# Designing a nanobody against a universal stress protein

The target is a universal stress protein from Desulfosarcinaceae: MKKIKKILAACDLSAYTGDVLDTAIGLADSLDAGLLVINVINQRDMDSMQKALEKIAFGYENVPISLAQHRADMESERLQSLREAIARAGGADRECDYLIKIGDPFQVIVEVIDQEQADLVVIGTKGRSNLSDVLQGSIAERLFRRCPVPLLSVRISGRGGHSTD

The starting binder is a nanobody (VHH): QVQLVESGGGLVQPGGSLRLSCAASGSILRFYTVGWYRQAPGEQRESVASMRSNGRTDYADSVKGRFTISRDNAKNTVALQMNSLKPEDTAVYYCHALALVDGVYRDYWGQGTQVTVSS

This is the structural model for those sequences.
Amino acid sequence: MKKIKKILAACDLSAYTGDVLDTAIGLADSLDAGLLVINVINQRDMDSMQKALEKIAFGYENVPISLAQHRADMESERLQSLREAIARAGGADRECDYLIKIGDPFQVIVEVIDQEQADLVVIGTKGRSNLSDVLQGSIAERLFRRCPVPLLSVRISGRGGHSTD
Amino acid sequence: QVQLVESGGGLVQPGGSLRLSCAASGSILRFYTVGWYRQAPGEQRESVASMRSNGRTDYADSVKGRFTISRDNAKNTVALQMNSLKPEDTAVYYCHALALVDGVYRDYWGQGTQVTVSS
Repeated sequence: MKKIKKILAACDLSAYTGDVLDTAIGLADSLDAGLLVINVINQRDMDSMQKALEKIAFGYENVPISLAQHRADMESERLQSLREAIARAGGADRECDYLIKIGDPFQVIVEVIDQEQADLVVIGTKGRSNLSDVLQGSIAERLFRRCPVPLLSVRISGRGGHSTD
Repeated sequence: QVQLVESGGGLVQPGGSLRLSCAASGSILRFYTVGWYRQAPGEQRESVASMRSNGRTDYADSVKGRFTISRDNAKNTVALQMNSLKPEDTAVYYCHALALVDGVYRDYWGQGTQVTVSS
């Protein structure tokens, strides 16, 4: 097996993020590997926010509403949430790299694997929109079939005591 | 490669004051967040004070009203003024910054400076 130097942890900031990060941090420490944590803002969510902002701007003359500023605010909030989640998972003193991207989560993750030279990907078996088993976890299923590097899928446990969510 | 270097720690009596300073070695000029953390023996590192790029500050409840964070962007430094110090403030204090480097957000930590509040 190729030496693992960089781990990519994909987090959707759901209640399951704590389990994913606990595993990713533990692996990074055990392997003396770098940790890159990514959150992908789904394009659907960005489009919905854009439509809501357009309705507000239409209803309020002379109110300056900037889509670029609201994107930047959302990215900043996601970045802060990732950093807080890492601290809760025991990584408060750890050097980590963070990415906030917008797009289709599967395609973005695959692109980032190549761009950042990730050797291993860590994800959860459930996500923000998946309230049941893996049959509705389209990102996890697509990565299982098509991930270009080793993939570790973290089973969401009933012991979710690592997460405050 | 870039390092944060703290100064200003030391021994002080209860009720005293200290001013910590942190400078970047190198040219990281656009911090998204800068701050100070502390870690007492046997405890986890905790946030003490932070400043966002828009100047908004946040403080731990235990230090509100006693500590003040400030930043000098021209000198690329951040400071923590600590007044009315208590023995509970004894810890190693770490400078922290979050910056965009090579397309990713990256944490930078200083080596730490000891603050001891003892009579």

All structures and binding effects here are model predictions, not experimental findings. Residues are numbered sequentially along each chain, without an antibody numbering scheme.

The site comprises a target helix bearing Leu79 and Arg83, a loop, and a strand running through Asp97, Tyr98 and Leu99. The starting binder meets it mainly through CDR3. Binder Tyr105 and Asp107 form backbone hydrogen bonds with target Tyr98 and Cys96, while binder Arg106 and Asp107 form salt bridges with target Asp97 and Arg83. Each candidate is built on, and compared with, the best design so far, called the current lead.

## Arg106Lys

Introducing Arg106Lys into the binder leaves its predicted affinity essentially unchanged. Both side chains at this CDR3 position form a salt bridge with target Asp97, so either positive group appears to serve. The starting design remains the current lead.

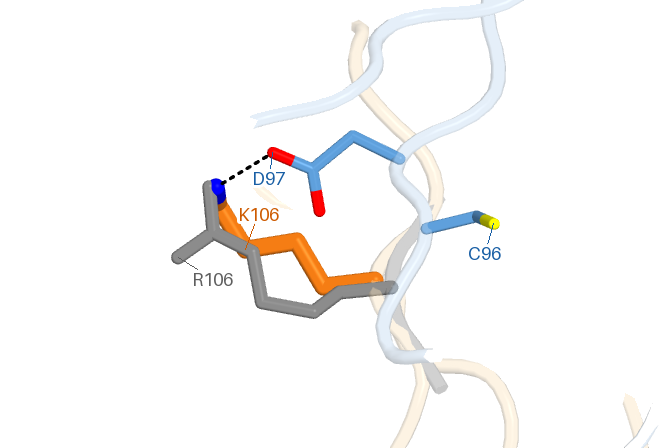
Arg106Lys near target Cys96 and Asp97, with the old side chain gray, the new one orange and target residues blue. These views use one predicted model apiece and draw its polar contacts as dashes; the text follows the consensus of the predictions, so the two can differ.

## Val104Met + Asp107Met

As a variant of the current lead, Val104Met + Asp107Met is predicted to bind far more weakly, and is set aside. The model cannot place it reliably. In CDR3, Val104 rests against target Asp97 and Leu99, and Asp107 pairs with target Arg83. Methionine cannot supply that salt bridge, although either substitution could be responsible.

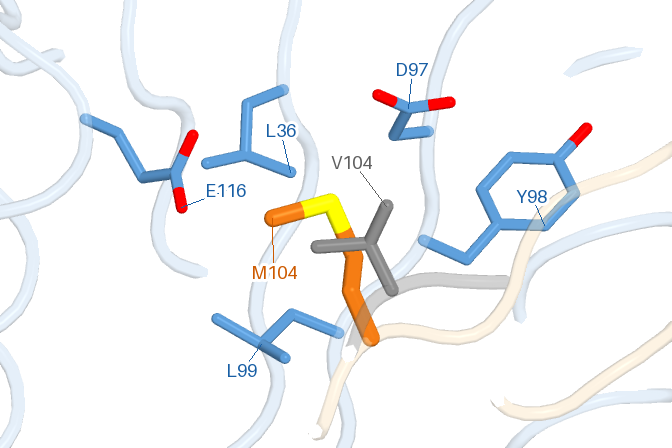
Val104Met near target Asp97, Tyr98 and Leu99.

## Tyr32Met + Arg52Ser + Arg106Lys

This candidate's predicted binding outperforms the current lead. Neither Tyr32 in CDR1 nor Arg52 in CDR2 had a consistent contact. Now Met32 lies against target Ser76 and Leu79, with a backbone hydrogen bond to Ser76, and Ser52 touches target Ser76 and Gln80. Lys106 keeps its salt bridge.

Binder Ser50 also gains a hydrogen bond to target Gln80, while binder His96 loses one to Arg83 and binder Asp58 comes near the like-charged target Glu84. Since Arg106Lys alone made little difference, the slimmer side chains at 32 and 52 probably let the loops settle onto the helix. All three substitutions are carried forward.

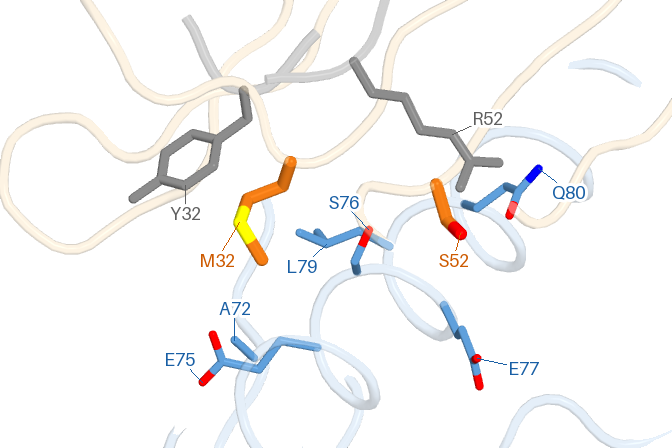
Tyr32Met and Arg52Ser near target Ser76, Leu79 and Gln80.

## Ser50Arg + Ser52His + Asn54Leu

On the modelled evidence, these CDR2 substitutions are a large loss for binding. Arg50 keeps serine's hydrogen bond to target Gln80 but not the one to Glu84. His52 hydrogen-bonds to target Ser76 but no longer touches Gln80, and Leu54 leaves target Asp73 and Glu77 for Gln69. The added bulk may fit poorly against the helix, and the lead stands.

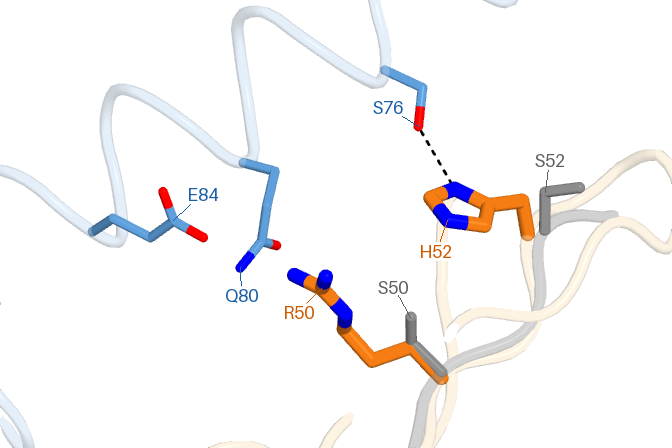
Ser50Arg and Ser52His near target Ser76, Gln80 and Glu84, with the old binder superposed on the new pose.

## Leu98Val + Gly103Thr + Asp107Tyr

Introducing these CDR3 substitutions sharply decreases predicted affinity and leaves no dependable binding mode. Valine shortens the side chain that touches target Leu79, Arg83 and Tyr98, and tyrosine removes the charge facing Arg83. Gly103 only grazes target Leu99, though threonine could restrict the loop. The effects cannot be separated, and none of the substitutions is kept.

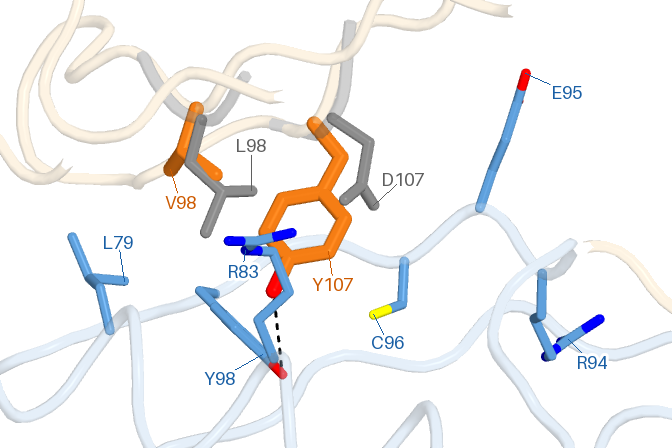
Asp107Tyr and Leu98Val near target Leu79, Arg83 and Tyr98.

## Arg56Pro

As a variant of the current lead, Arg56Pro is a much weaker binder in the model and is dropped. Arg56 in CDR2 forms a salt bridge with target Glu77 and a backbone hydrogen bond to Gln80, whereas proline makes no lasting contact. Binder Ser50 also loses its bond to Gln80. Both the missing charge and proline's constrained backbone may contribute.

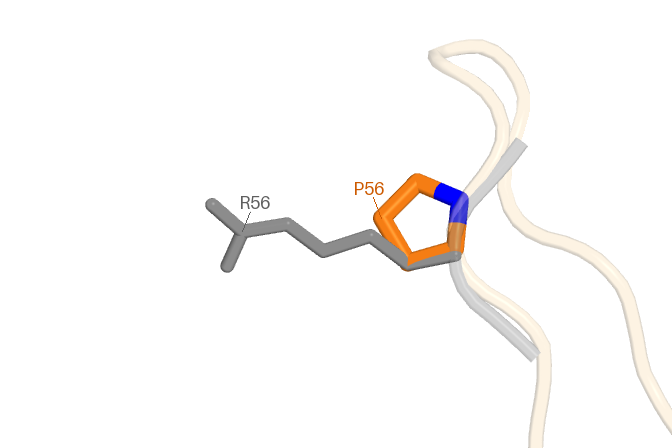
Arg56Pro, with the old binder superposed on the new pose and no target residue near enough to draw.

## Ser53Asp

The Ser53Asp variant's predicted binding underperforms the current lead, which stays. Ser53 in CDR2 hydrogen-bonds to target Ser76 through backbone and side chain, but aspartate holds no consistent contact. A negative charge is probably unwelcome near target Asp73 and Glu77.

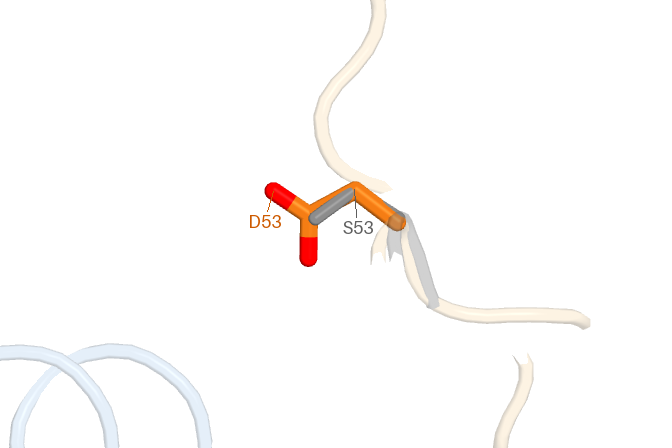
Ser53Asp, with the old binder superposed on the new pose and no target residue in drawing range.

## Ser53Trp + Thr57Val + Tyr105Ile

The prediction makes this candidate a large loss for binding, with no settled placement, so it is dropped. Tryptophan may crowd target Ser76, while Thr57 in CDR2 only brushes target Gln80. In CDR3, isoleucine lacks the tyrosine ring that lies against target Leu79 and Tyr98, and the hydroxyl that can bond to Glu75.

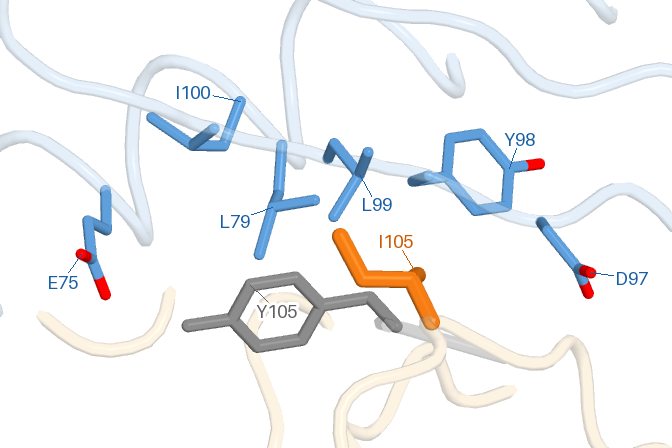
Tyr105Ile near target Glu75, Leu79 and Tyr98, with the variant superposed on the earlier pose.

## Asn54Arg

Introducing Asn54Arg decreases computed affinity, and the lead stands. Asn54 in CDR2 touches target Asp73 and hydrogen-bonds to Glu77. Arginine gains a salt bridge with Asp73 but gives up the Glu77 bond. Complementary charge is apparently not enough here, perhaps because the side chain is too long.

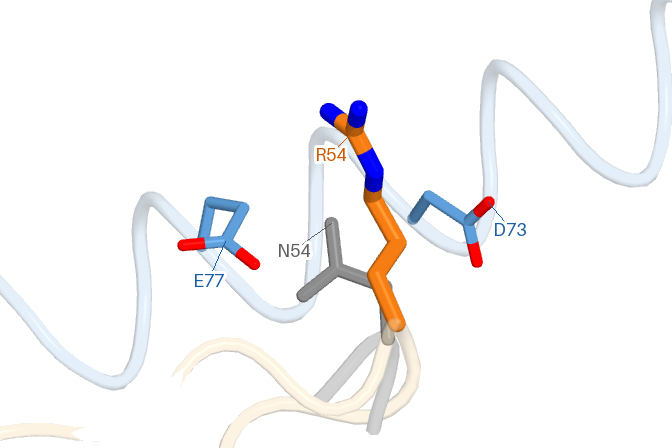
Asn54Arg near target Asp73 and Glu77.

## Asn54His + Tyr105Ser

As a variant of the current lead, this pair is expected to bind far more weakly and is not kept. Its position on the target is uncertain. Histidine puts a ring beside target Asp73 and Glu77, while serine removes the one against target Leu79 and Tyr98. Either could matter.

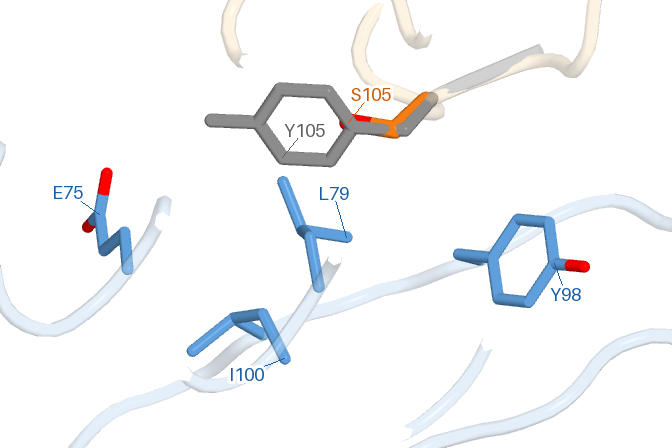
Tyr105Ser near target Glu75, Leu79 and Tyr98.

## Asn54Ser

The Asn54Ser variant's predicted binding far outperforms the current lead. Like asparagine, serine touches target Asp73 and hydrogen-bonds to Glu77, so the contacts alone do not explain the gain. A shorter side chain may make the same bond with less strain. This candidate becomes the current lead.

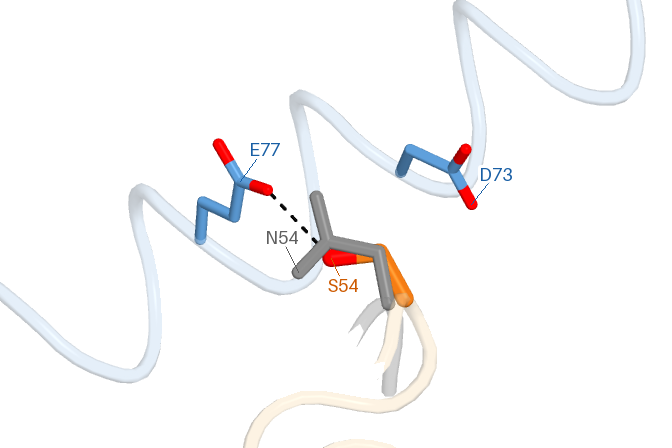
Asn54Ser near target Asp73 and Glu77.

## Ser54Asn + Leu98Asp + Lys106Phe

By the model's account, this combination is a large loss for binding, and it yields no reliable complex. It restores the less favorable asparagine, puts a charge against target Leu79 and Tyr98, and removes the salt-bridge partner of target Asp97. All three may contribute, and the lead is unchanged.

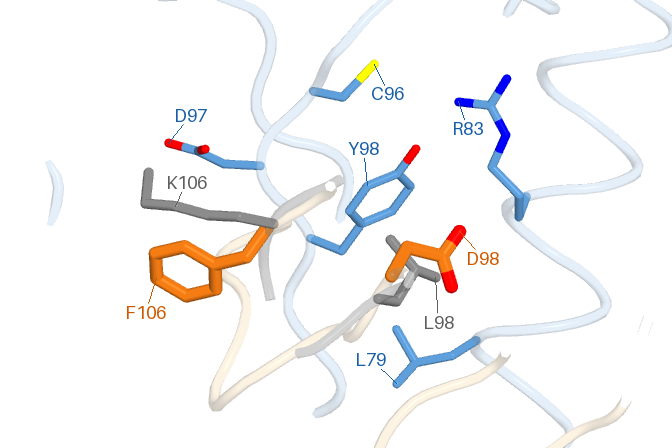
Lys106Phe and Leu98Asp near target Leu79, Arg83, Asp97 and Tyr98, with the variant superposed on the earlier pose.

## Ser54Glu

Introducing Ser54Glu greatly decreases predicted affinity, so serine stays. Glutamate loses the hydrogen bond to target Glu77 and sits near the like-charged Asp73. Binder Met32 and Thr33 also lose contact with target Ser76 and Gln80, respectively, suggesting that repulsion disturbs the neighboring loop too.

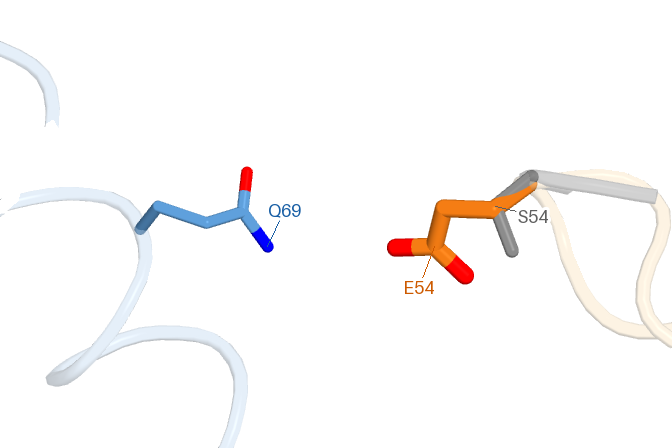
Ser54Glu near target Gln69, with the old binder superposed on the new pose.

## Ser50Asn + Leu98Arg + Tyr105Gly

As a variant of the current lead, this candidate is a far weaker binder in the prediction and is discarded. No convincing placement emerges. Asparagine may upset serine's bonds to target Gln80 and Glu84, arginine brings like charge toward target Arg83, and glycine removes the ring against target Leu79 and Tyr98.

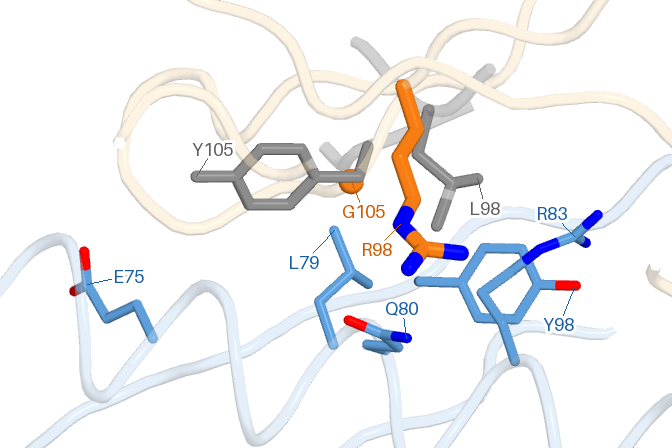
Leu98Arg and Tyr105Gly near target Leu79, Arg83 and Tyr98.

## Tyr105Val

The Tyr105Val variant's modelled binding falls far short of the current lead. The nanobody adopts a different pose, with Val105 against target Ser48 and Met49 instead of Glu75, Leu79 and Tyr98. This single substitution suggests that the tyrosine side chain anchors CDR3, consistent with the earlier candidates that replaced it. Tyr105 stays.

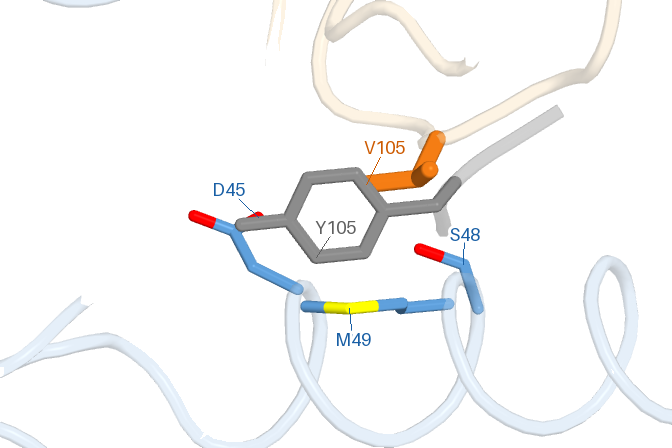
Tyr105Val near target Asp45, Ser48 and Met49, with the old binder superposed on the new pose.

## Ser50Asp + Gly103Phe + Lys106Tyr

As computed, this set is a large loss for binding, with no trustworthy pose, and is dropped. Aspartate would face the like-charged target Glu84, phenylalanine adds bulk near target Leu99, and tyrosine cannot form a salt bridge with target Asp97. Their separate costs are unknown.

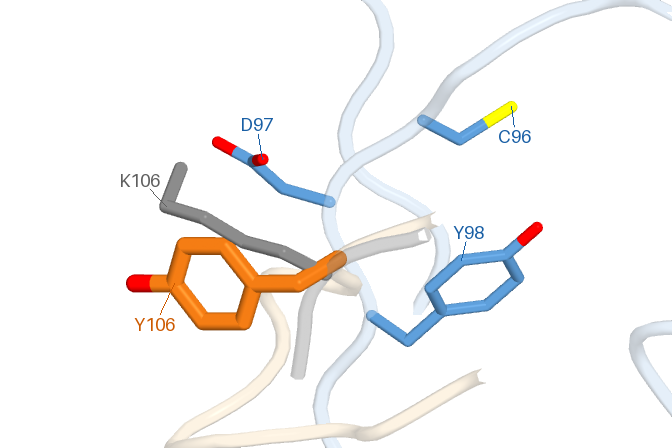
Lys106Tyr near target Cys96, Asp97 and Tyr98, with the variant superposed on the earlier pose.

## Thr33Ser + Leu98Gln + Val104Gly

Introducing these substitutions markedly decreases predicted affinity and leaves the binding mode unresolved. Each removes nonpolar surface: Thr33 in CDR1 touches target Gln80, Leu98 meets target Leu79 and Tyr98, and Val104 meets target Leu99. Poorer packing is a plausible cause, and the lead stands.

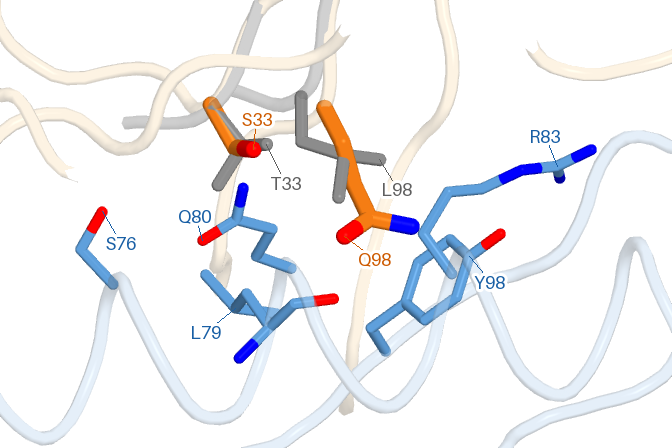
Leu98Gln and Thr33Ser near target Leu79, Gln80 and Tyr98, with the variant superposed on the earlier pose.

## Ser53Thr + Asp58Tyr

As a variant of the current lead, this CDR2 pair is predicted to be a stronger binder. Thr53 keeps serine's hydrogen bonds to target Ser76, fits against that residue and adds a bond to target Asp73. Tyr58 rests against target Glu84, where aspartate presented a like charge. Either could account for the gain, and both are carried forward.

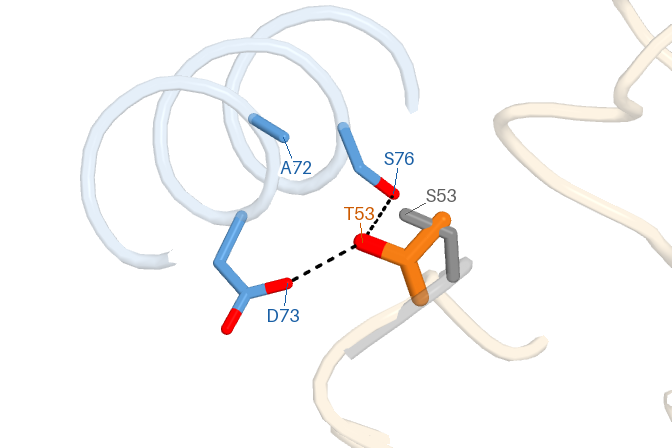
Ser53Thr near target Ala72, Asp73 and Ser76.

## The resulting design

The best design overall carries Tyr32Met + Arg52Ser + Ser53Thr + Asn54Ser + Asp58Tyr + Arg106Lys. It has a confidently modelled interface and is predicted to bind far better than the starting nanobody.

Its sequence is: QVQLVESGGGLVQPGGSLRLSCAASGSILRFMTVGWYRQAPGEQRESVASMSTSGRTYYADSVKGRFTISRDNAKNTVALQMNSLKPEDTAVYYCHALALVDGVYKDYWGQGTQVTVSS

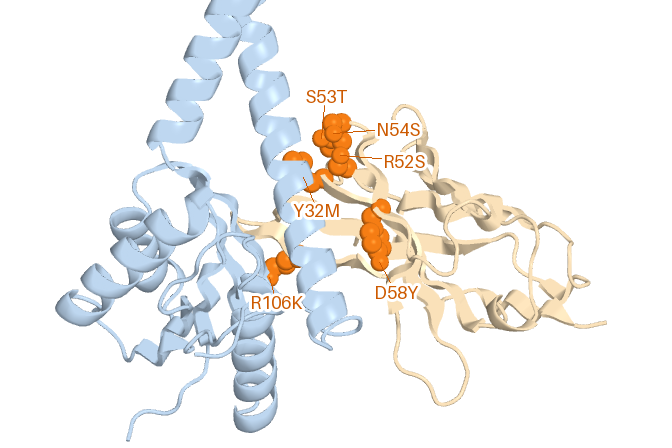
The final complex, with the target pale blue, the binder pale orange and side chains that differ from the start as orange spheres.

## What this target wants from a binder

Where helix meets strand, the predictions favor keeping the CDR3 contacts. Binder Tyr105 has the clearest support, with its ring against target Leu79 and Tyr98 and a hydrogen bond to Glu75. Arginine or lysine at binder position 106 pairs with target Asp97. Nonpolar binder Leu98 and Val104, and Asp107 opposite target Arg83, also appear worth keeping, although they were changed only in combinations.

Along the helix, the predictions favor small hydroxyl side chains at binder positions 50, 52, 53 and 54, with serine at 54 the best-established gain. Binder Arg56 supplies a positive charge for target Glu77. Binder Met32 near target Leu79 and binder Tyr58 against target Glu84 add packing, though neither was tested alone.

The predictions disfavor acidic residues at binder positions 53 and 54, long side chains at 54 even when oppositely charged to the target, proline at 56, and smaller, nonaromatic replacements for Tyr105.